A phenylalanine in a loop of the target, ribonuclease P protein component from Chloroflexota, is the landmark of this site: several side chains of the starting antibody Fv gather around it. All structures and binding effects here come from computer prediction, not experiment.

Target: MEKKFRLRKSKDFLQFRSGRKTYSDQLLRILFRFNCTSFSRVGFSVGKNVGNAVTRNRIKRRLREIVVLSDLLSSFQGDLIIIAKPNSGKSSFDDIRNSLISLVKRI

Starting Fv: VH: QVQLQQPGAELVKPGASVRLSCKASGYTFTKQAMYWVRQRPGQGLQSIGGILPKIDETNFNERFKTKATLTVDKSSSIAYLQLNSLTSEDSAVYYCTRMKLTEYGNVLGYWGQGTLVTVSA VL: DIQMTQTTSSLSASLGDRVTISCRASQDIDGNLNWYQQKPDGTVKLLIYYASNLESGVSSRFSGSGSGTDYSLTIKNLEQEDIATYFCQQDYSDPMTFGGGTKLEIK

In silico complex, binder last:
Amino acid sequence: MEKKFRLRKSKDFLQFRSGRKTYSDQLLRILFRFNCTSFSRVGFSVGKNVGNAVTRNRIKRRLREIVVLSDLLSSFQGDLIIIAKPNSGKSSFDDIRNSLISLVKRI
Amino acid sequence: QVQLQQPGAELVKPGASVRLSCKASGYTFTKQAMYWVRQRPGQGLQSIGGILPKIDETNFNERFKTKATLTVDKSSSIAYLQLNSLTSEDSAVYYCTRMKLTEYGNVLGYWGQGTLVTVSA
Amino acid sequence: DIQMTQTTSSLSASLGDRVTISCRASQDIDGNLNWYQQKPDGTVKLLIYYASNLESGVSSRFSGSGSGTDYSLTIKNLEQEDIATYFCQQDYSDPMTFGGGTKLEIK
Repeated sequence: MEKKFRLRKSKDFLQFRSGRKTYSDQLLRILFRFNCTSFSRVGFSVGKNVGNAVTRNRIKRRLREIVVLSDLLSSFQGDLIIIAKPNSGKSSFDDIRNSLISLVKRI
Repeated sequence: QVQLQQPGAELVKPGASVRLSCKASGYTFTKQAMYWVRQRPGQGLQSIGGILPKIDETNFNERFKTKATLTVDKSSSIAYLQLNSLTSEDSAVYYCTRMKLTEYGNVLGYWGQGTLVTVSA
Repeated sequence: DIQMTQTTSSLSASLGDRVTISCRASQDIDGNLNWYQQKPDGTVKLLIYYASNLESGVSSRFSGSGSGTDYSLTIKNLEQEDIATYFCQQDYSDPMTFGGGTKLEIK
């Protein structure tokens, strides 16, 4: 995934303090902010509450794979932060995929 | 056929507010962002901001955050730009423009004819 | 904000000429550069998107090129209908911004 489609965690998360929409389910939370650019961007937040470093890296990799394989950036206009909830660390790839697709459809 | 209909002109007094309309037709109004751009006499184009009607979410050029408010009426497919505390510096043509999705992303592909706002004492 | 500069504010040319209008961004915009035509009556239309892609219904006499910070619009075989002001615009970063415009006149 090209760098221009990525949000960096620390700097970019500050822009989501207001004027954003939030959607969540049992596995994920998404933060959405409408942007004025020609393309959408995505960031990933997988905290220590999801699991150990191996688990967190696996979940982050799965989320990136879902974004690419589902062409998810073409389904909304804006910046998206995907936050993994603890249950995602124990969930299958397909459950995480269905969760993310379902949440993005709400935008 | 996509159409963005704007009134041709508005005459307003300093200190007043005005609400400019952009009636959209020929597409599903909630599926596309609507943007507003202004052009003062002899000047270039300035982005004011945009709105995503489905979730009522806005993005403003920070220079216009206190001057402008963007809203939509989804049932009528109308986007609104409200301008507050008007001064002569706000005299301009105001365009609504709709995003068009391309293989490279969203671009301002459809334009209204513009509304000339004249702020006169 | 990304500043877009069109150093030539006015350009005079003859029918049949080839003209080139320049646009410079204050930073690399990765080809996220669009060109618009504004006719004397105020009508605005998209000509070129993503630096070099011709919008549907736009004459092939128009072409765009450039990368990084430097972009140009070329109009060949000038016709009377080409009397207009031409604006570049970046949509790489919020807020989207426009160049000051280049007014084309036929002498």

Numbering runs sequentially along each chain. Binder residues are marked VH or VL, and unmarked residues belong to the target. Each candidate is compared with its parent, the best design up to that point.

## Candidate 1

VH E57M with VH N106E is worth a look, because it is predicted to impair binding. In the parent, VH E57 in CDR-H2 lies against that phenylalanine, F34, while VH N106 in CDR-H3 touches Q77 and forms a backbone-to-backbone hydrogen bond with S38. The candidate has no reliable pose, so the effect of moving a negative charge between these loops cannot be traced. The parent stays.

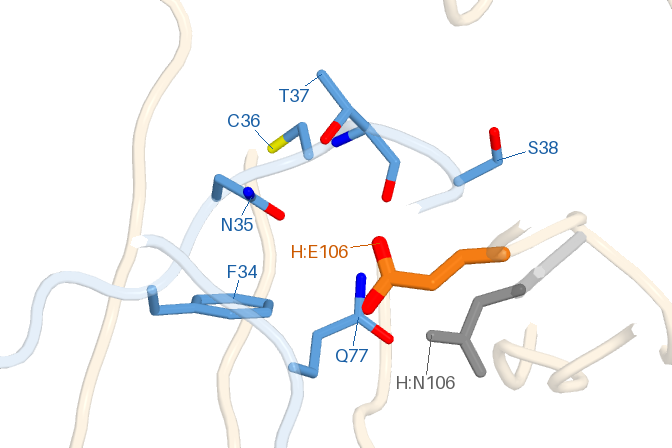
VH N106E, overlaid on the parent's pose near target F34 to S38 and Q77, with the old side chain gray, the new one orange and target residues blue. Here and below, any dashes link polar atoms that lie close in one sampled model; the text follows the consensus of the predictions, so the two can differ.

## Candidate 2

The predicted effect of VH L52N with VL Y92F is unfavorable, and the pair is dropped. The parent's VH L52 in CDR-H2 sits against F32 and F34, and VL Y92 in CDR-L3 against F39. The model cannot place the candidate with confidence. Polar asparagine may suit two aromatic neighbors poorly, though the lost tyrosine hydroxyl could also matter.

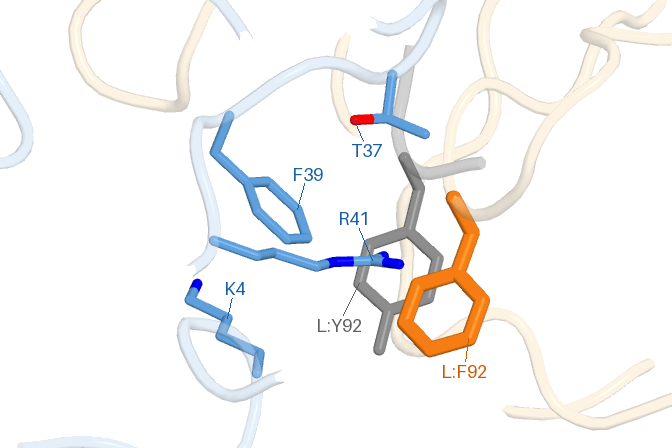
VL Y92F with target K4, T37, F39 and R41.

## Candidate 3

Of the parent and the VH N59L, VL N32Q variant, the better predicted binder is the parent. VH N59 in CDR-H2 hydrogen-bonds to the F34 backbone, and VL N32 in CDR-L1 to S38. Leucine's side chain cannot make such a bond, and glutamine holds its amide farther out. Either could hurt, but the pose is too uncertain to tell.

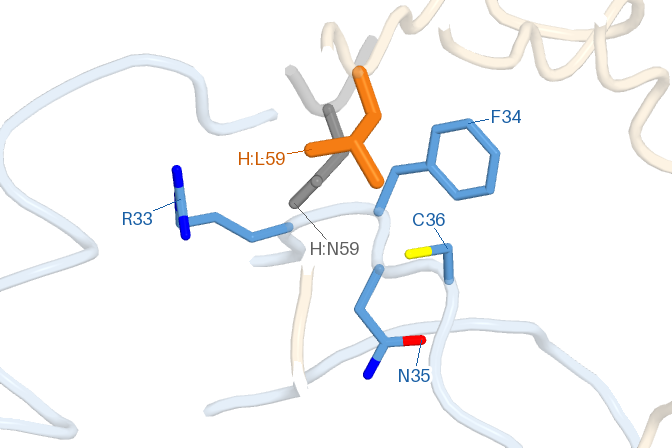
VH N59L with target R33, F34, N35 and C36.

## Candidate 4

Per the model, VH D56E probably enhances recognition of the target, and it is carried forward. This CDR-H2 substitution lengthens the side chain and keeps its charge. Neither residue touches the target consistently, so contacts do not explain the gain.

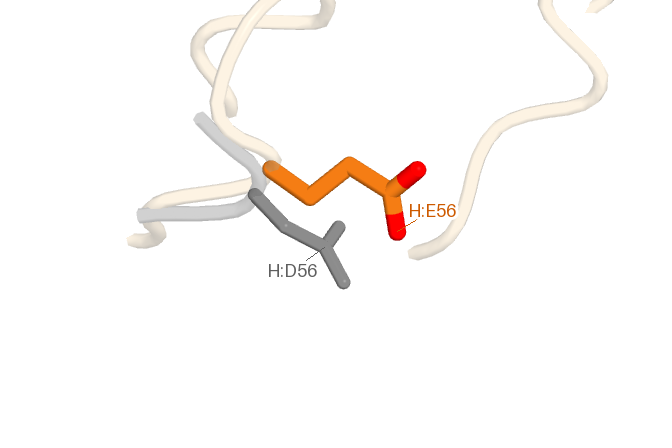
VH D56E, with no target residue close enough to draw.

## Candidate 5

VH L52I with VL D94K merits a look, because it sharply impairs predicted binding. Isoleucine branches closer to the backbone than leucine and may fit less well against F32 and F34. Lysine reverses the charge of VL D94, a CDR-L3 residue that touches C36 and hydrogen-bonds to its backbone. No dependable pose emerges, and neither substitution is kept.

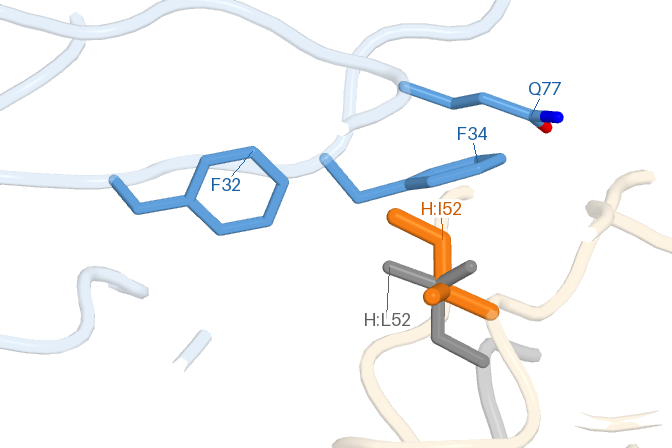
VH L52I with target F32, F34 and Q77.

## Candidate 6

For VH L101K with VL D94S, the computed effect on binding is favorable, and both enter the parent. VH L101 in CDR-H3 has no stable contact, whereas lysine hydrogen-bonds to the backbone of S74. VL S94 gives up the aspartate's bond to C36 and only grazes C36 and T37, while nearby VL M96 gains contact with T37. The new lysine bond may contribute, but the credit cannot be divided.

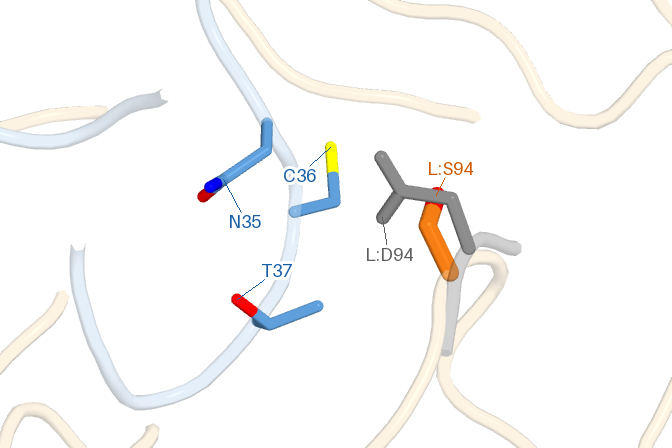
VL D94S with target N35, C36 and T37.

## Candidate 7

Between the parent and VH K54M, the model prefers the parent, which stays. VH K54 in CDR-H2 hydrogen-bonds to the backbone of K105 and I107 and lies along I107, the target's last residue. Methionine loses those bonds and just brushes I107. The contacts of VH L52 with Q77 and VL M96 with T37 also disappear. Since methionine is similar in length, the lysine's amino group is likely what counts.

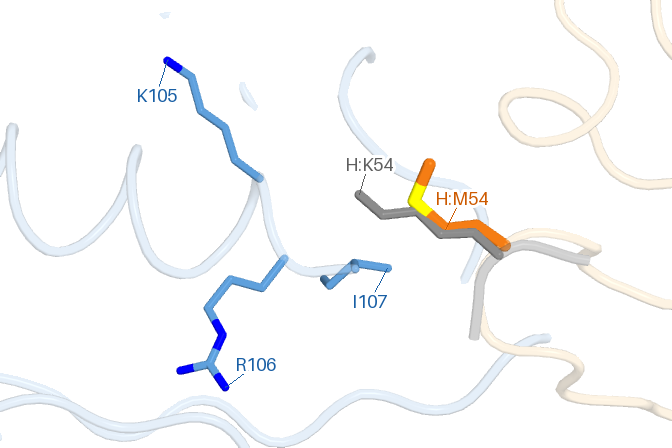
VH K54M with target K105, R106 and I107.

## Candidate 8

According to the model, VH K31R with VH G50Y probably impairs recognition severely, and the pair is discarded. In the parent, VH K31 in CDR-H1 only skims Q77, and VH G50 in CDR-H2 skims F34 and C36. A tyrosine ring in place of glycine could crowd that target loop, but without a trustworthy pose this remains a guess.

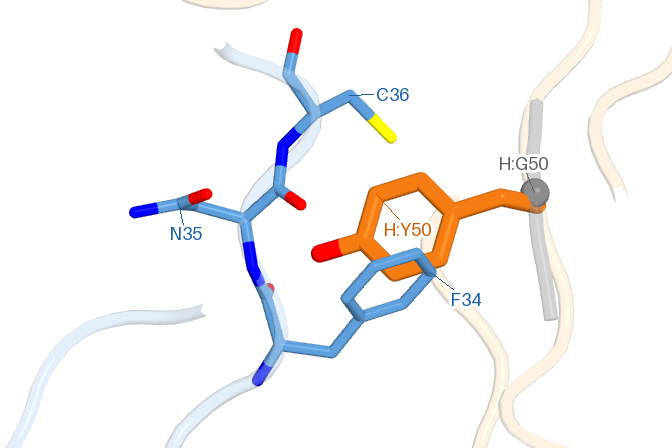
VH G50Y, overlaid on the parent's pose near target F34, N35 and C36.

## Candidate 9

VH L52Y with VL S94D deserves a look, because it is expected to weaken binding. Tyrosine keeps F34, reaches I107 and hydrogen-bonds to its backbone, but loses the leucine's contacts with F32 and Q77. The restored aspartate regains its bond to C36, while VL M96 loses T37. Added hydrogen bonds apparently need not make up for lost packing. The parent stays.

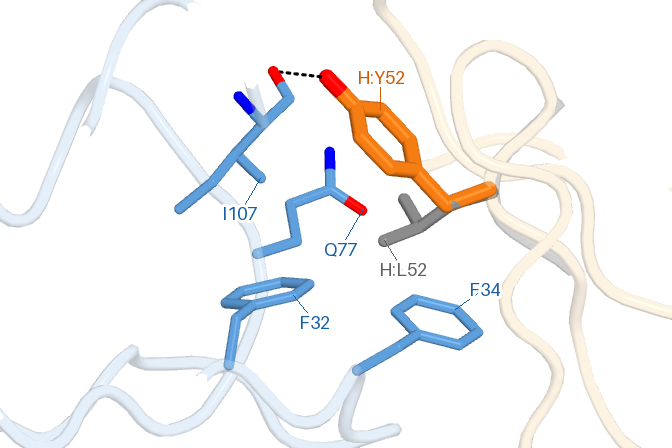
VH L52Y with target F32, F34, Q77 and I107.

## Candidate 10

The modelled effect of VH K31E is essentially null, and it is not adopted. Both residues merely graze Q77, although VL M96 loses its contact with C36. Tolerance of a charge reversal suggests that this position contributes little.

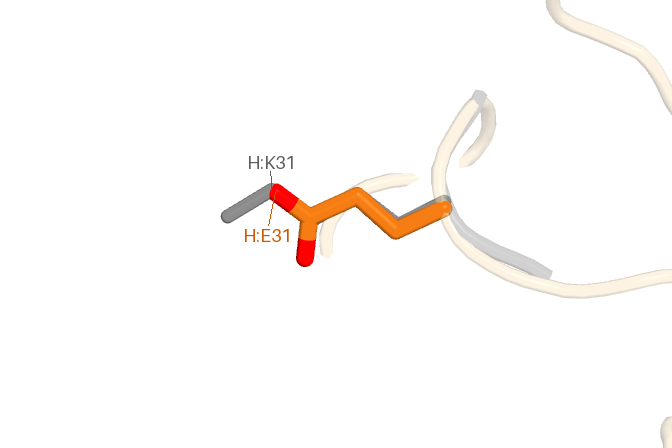
VH K31E, with no target residue close enough to draw.

## Candidate 11

Of the parent and VH G105A, the stronger predicted binder is the parent, which is retained. Alanine at this CDR-H3 position turns a faint touch on S38 into real packing, and VL Y50 gains a hydrogen bond to K4. However, VH K101 loses its bond to S74, VL D30 its salt bridge with K4, and VL Y92 its contact with F39. The added methyl may shift how the Fv sits.

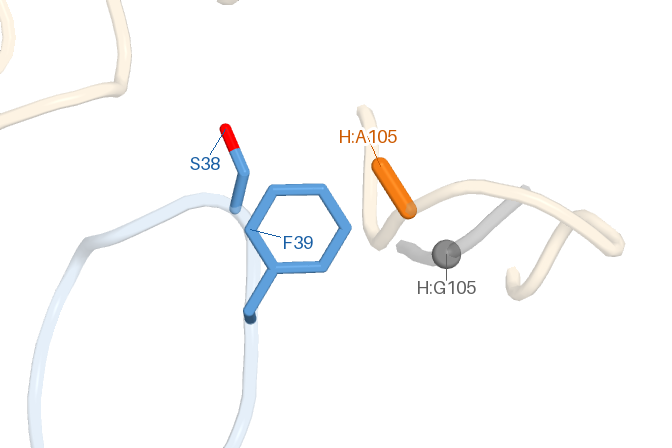
VH G105A with target S38 and F39.

## Candidate 12

Per the model, VL Y92R probably leaves recognition intact, so the tyrosine stays. Arginine rests against F39 as tyrosine does. Its flat guanidinium group can lie on aromatic rings, which may explain the even trade.

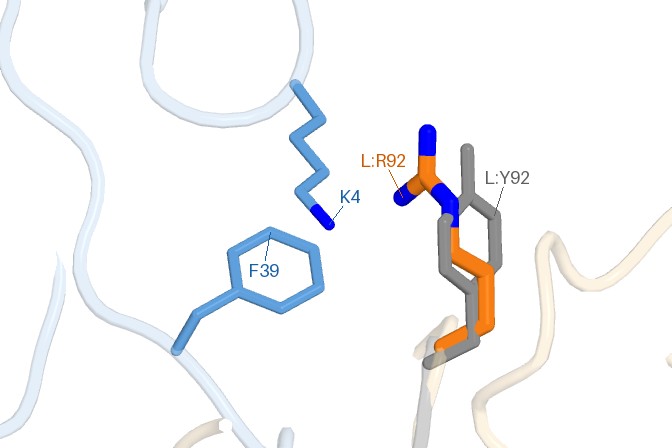
VL Y92R with target K4 and F39.

## Candidate 13

VH N106W with VL D30N is worth a look, because it improves predicted binding. Tryptophan keeps the backbone bond with S38 and spreads over S38, F39, S74, F76 and Q77. In CDR-L1, neutral VL N30 gives up the salt bridge and hardly reaches K4. VH K101 also loses its bond to S74, and VH L52 its contact with Q77. Burying a large ring near two phenylalanines plausibly outweighs these losses, though neither substitution is tested alone. Both are carried forward.

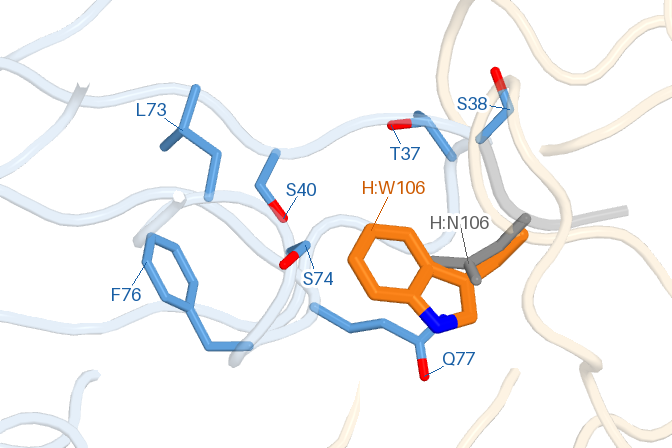
VH N106W with target T37, S38, S40, L73, S74, F76 and Q77.

## Candidate 14

For VH E57Q with VL Y92K, the predicted effect is unfavorable, and the pair is dropped. VH E57 now lies against K21 and F34. Glutamine exchanges K21 for R33 and hydrogen-bonds to the backbone of G19 and F34. VL K92 makes only glancing contact with T37 and F39. Lacking the flat group of tyrosine or arginine, lysine may cover F39 poorly, though the glutamine could also be responsible.

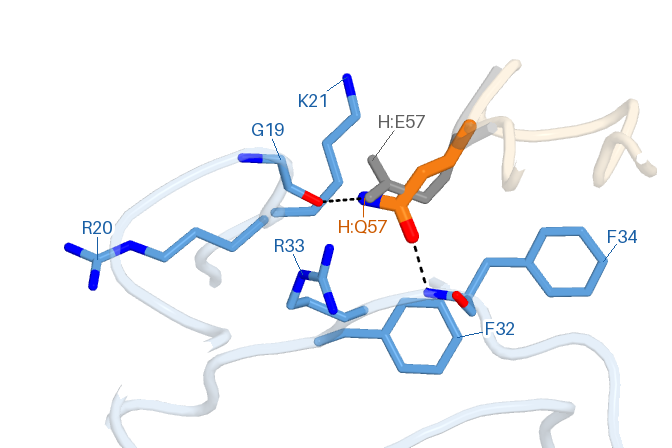
VH E57Q with target G19, R20, K21, F32, R33 and F34.

## Candidate 15

Between the parent and the VH E57S, VL I29V variant, the better predicted binder is the variant, which is kept. Serine stays against K21 and trades packing on F34 for a hydrogen bond to its backbone, while VH I55 stops packing against K21. VL position 29 in CDR-L1 has no lasting target contact with either residue. Glutamine also bonds to F34, so serine's small size may matter more than the bond, and an indirect effect of valine remains possible.

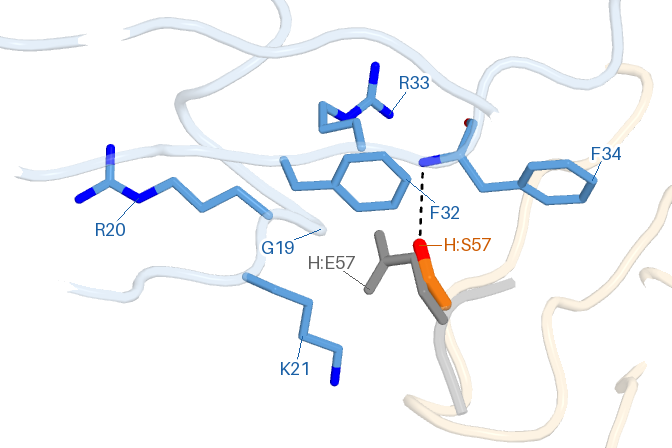
VH E57S with target G19, R20, K21, F32, R33 and F34.

## What the target wants

Candidate 15 is the best design overall, with a confidently modelled interface and far better predicted binding than the start. It carries VH D56E, E57S, L101K and N106W, and VL I29V, D30N and D94S.

Final Fv: VH: QVQLQQPGAELVKPGASVRLSCKASGYTFTKQAMYWVRQRPGQGLQSIGGILPKIESTNFNERFKTKATLTVDKSSSIAYLQLNSLTSEDSAVYYCTRMKKTEYGWVLGYWGQGTLVTVSA VL: DIQMTQTTSSLSASLGDRVTISCRASQDVNGNLNWYQQKPDGTVKLLIYYASNLESGVSSRFSGSGSGTDYSLTIKNLEQEDIATYFCQQDYSSPMTFGGGTKLEIK

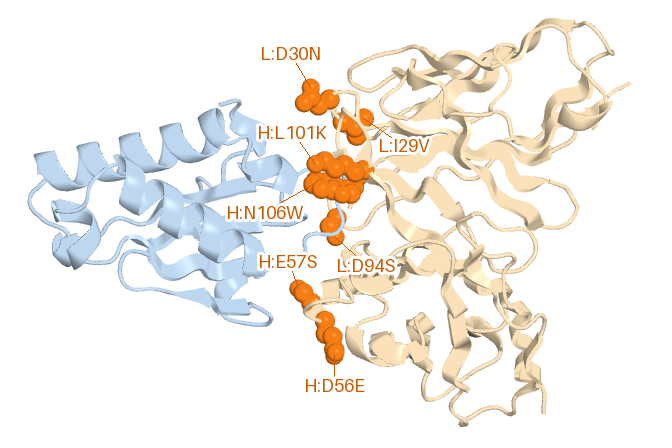
The final complex, with the target pale blue, the binder pale orange and the side chains that differ from the start as orange spheres.

The predictions favor nonpolar cover for the target's phenylalanines: VH L52 and VH I55 on F32, VH A33, VH L52 and VH M99 on F34, and the large ring of VH W106 against F39 and F76. At VL 92, a flat side chain, tyrosine or arginine, suits F39.

They also favor hydrogen bonds to the target's backbone. VH K54 reaches K105 and I107, VH K101 again reaches S74 in the final model, and the short, polar VH S57 and VH N59 meet F34. VH W106, VL N32 and VL D91 hold S38.

The models disfavor methionine at VH 54 and even alanine at VH 105. Paired substitutions give weaker grounds to avoid replacing VH L52, adding bulk at VH 50, or putting lysine at VL 92 or VL 94.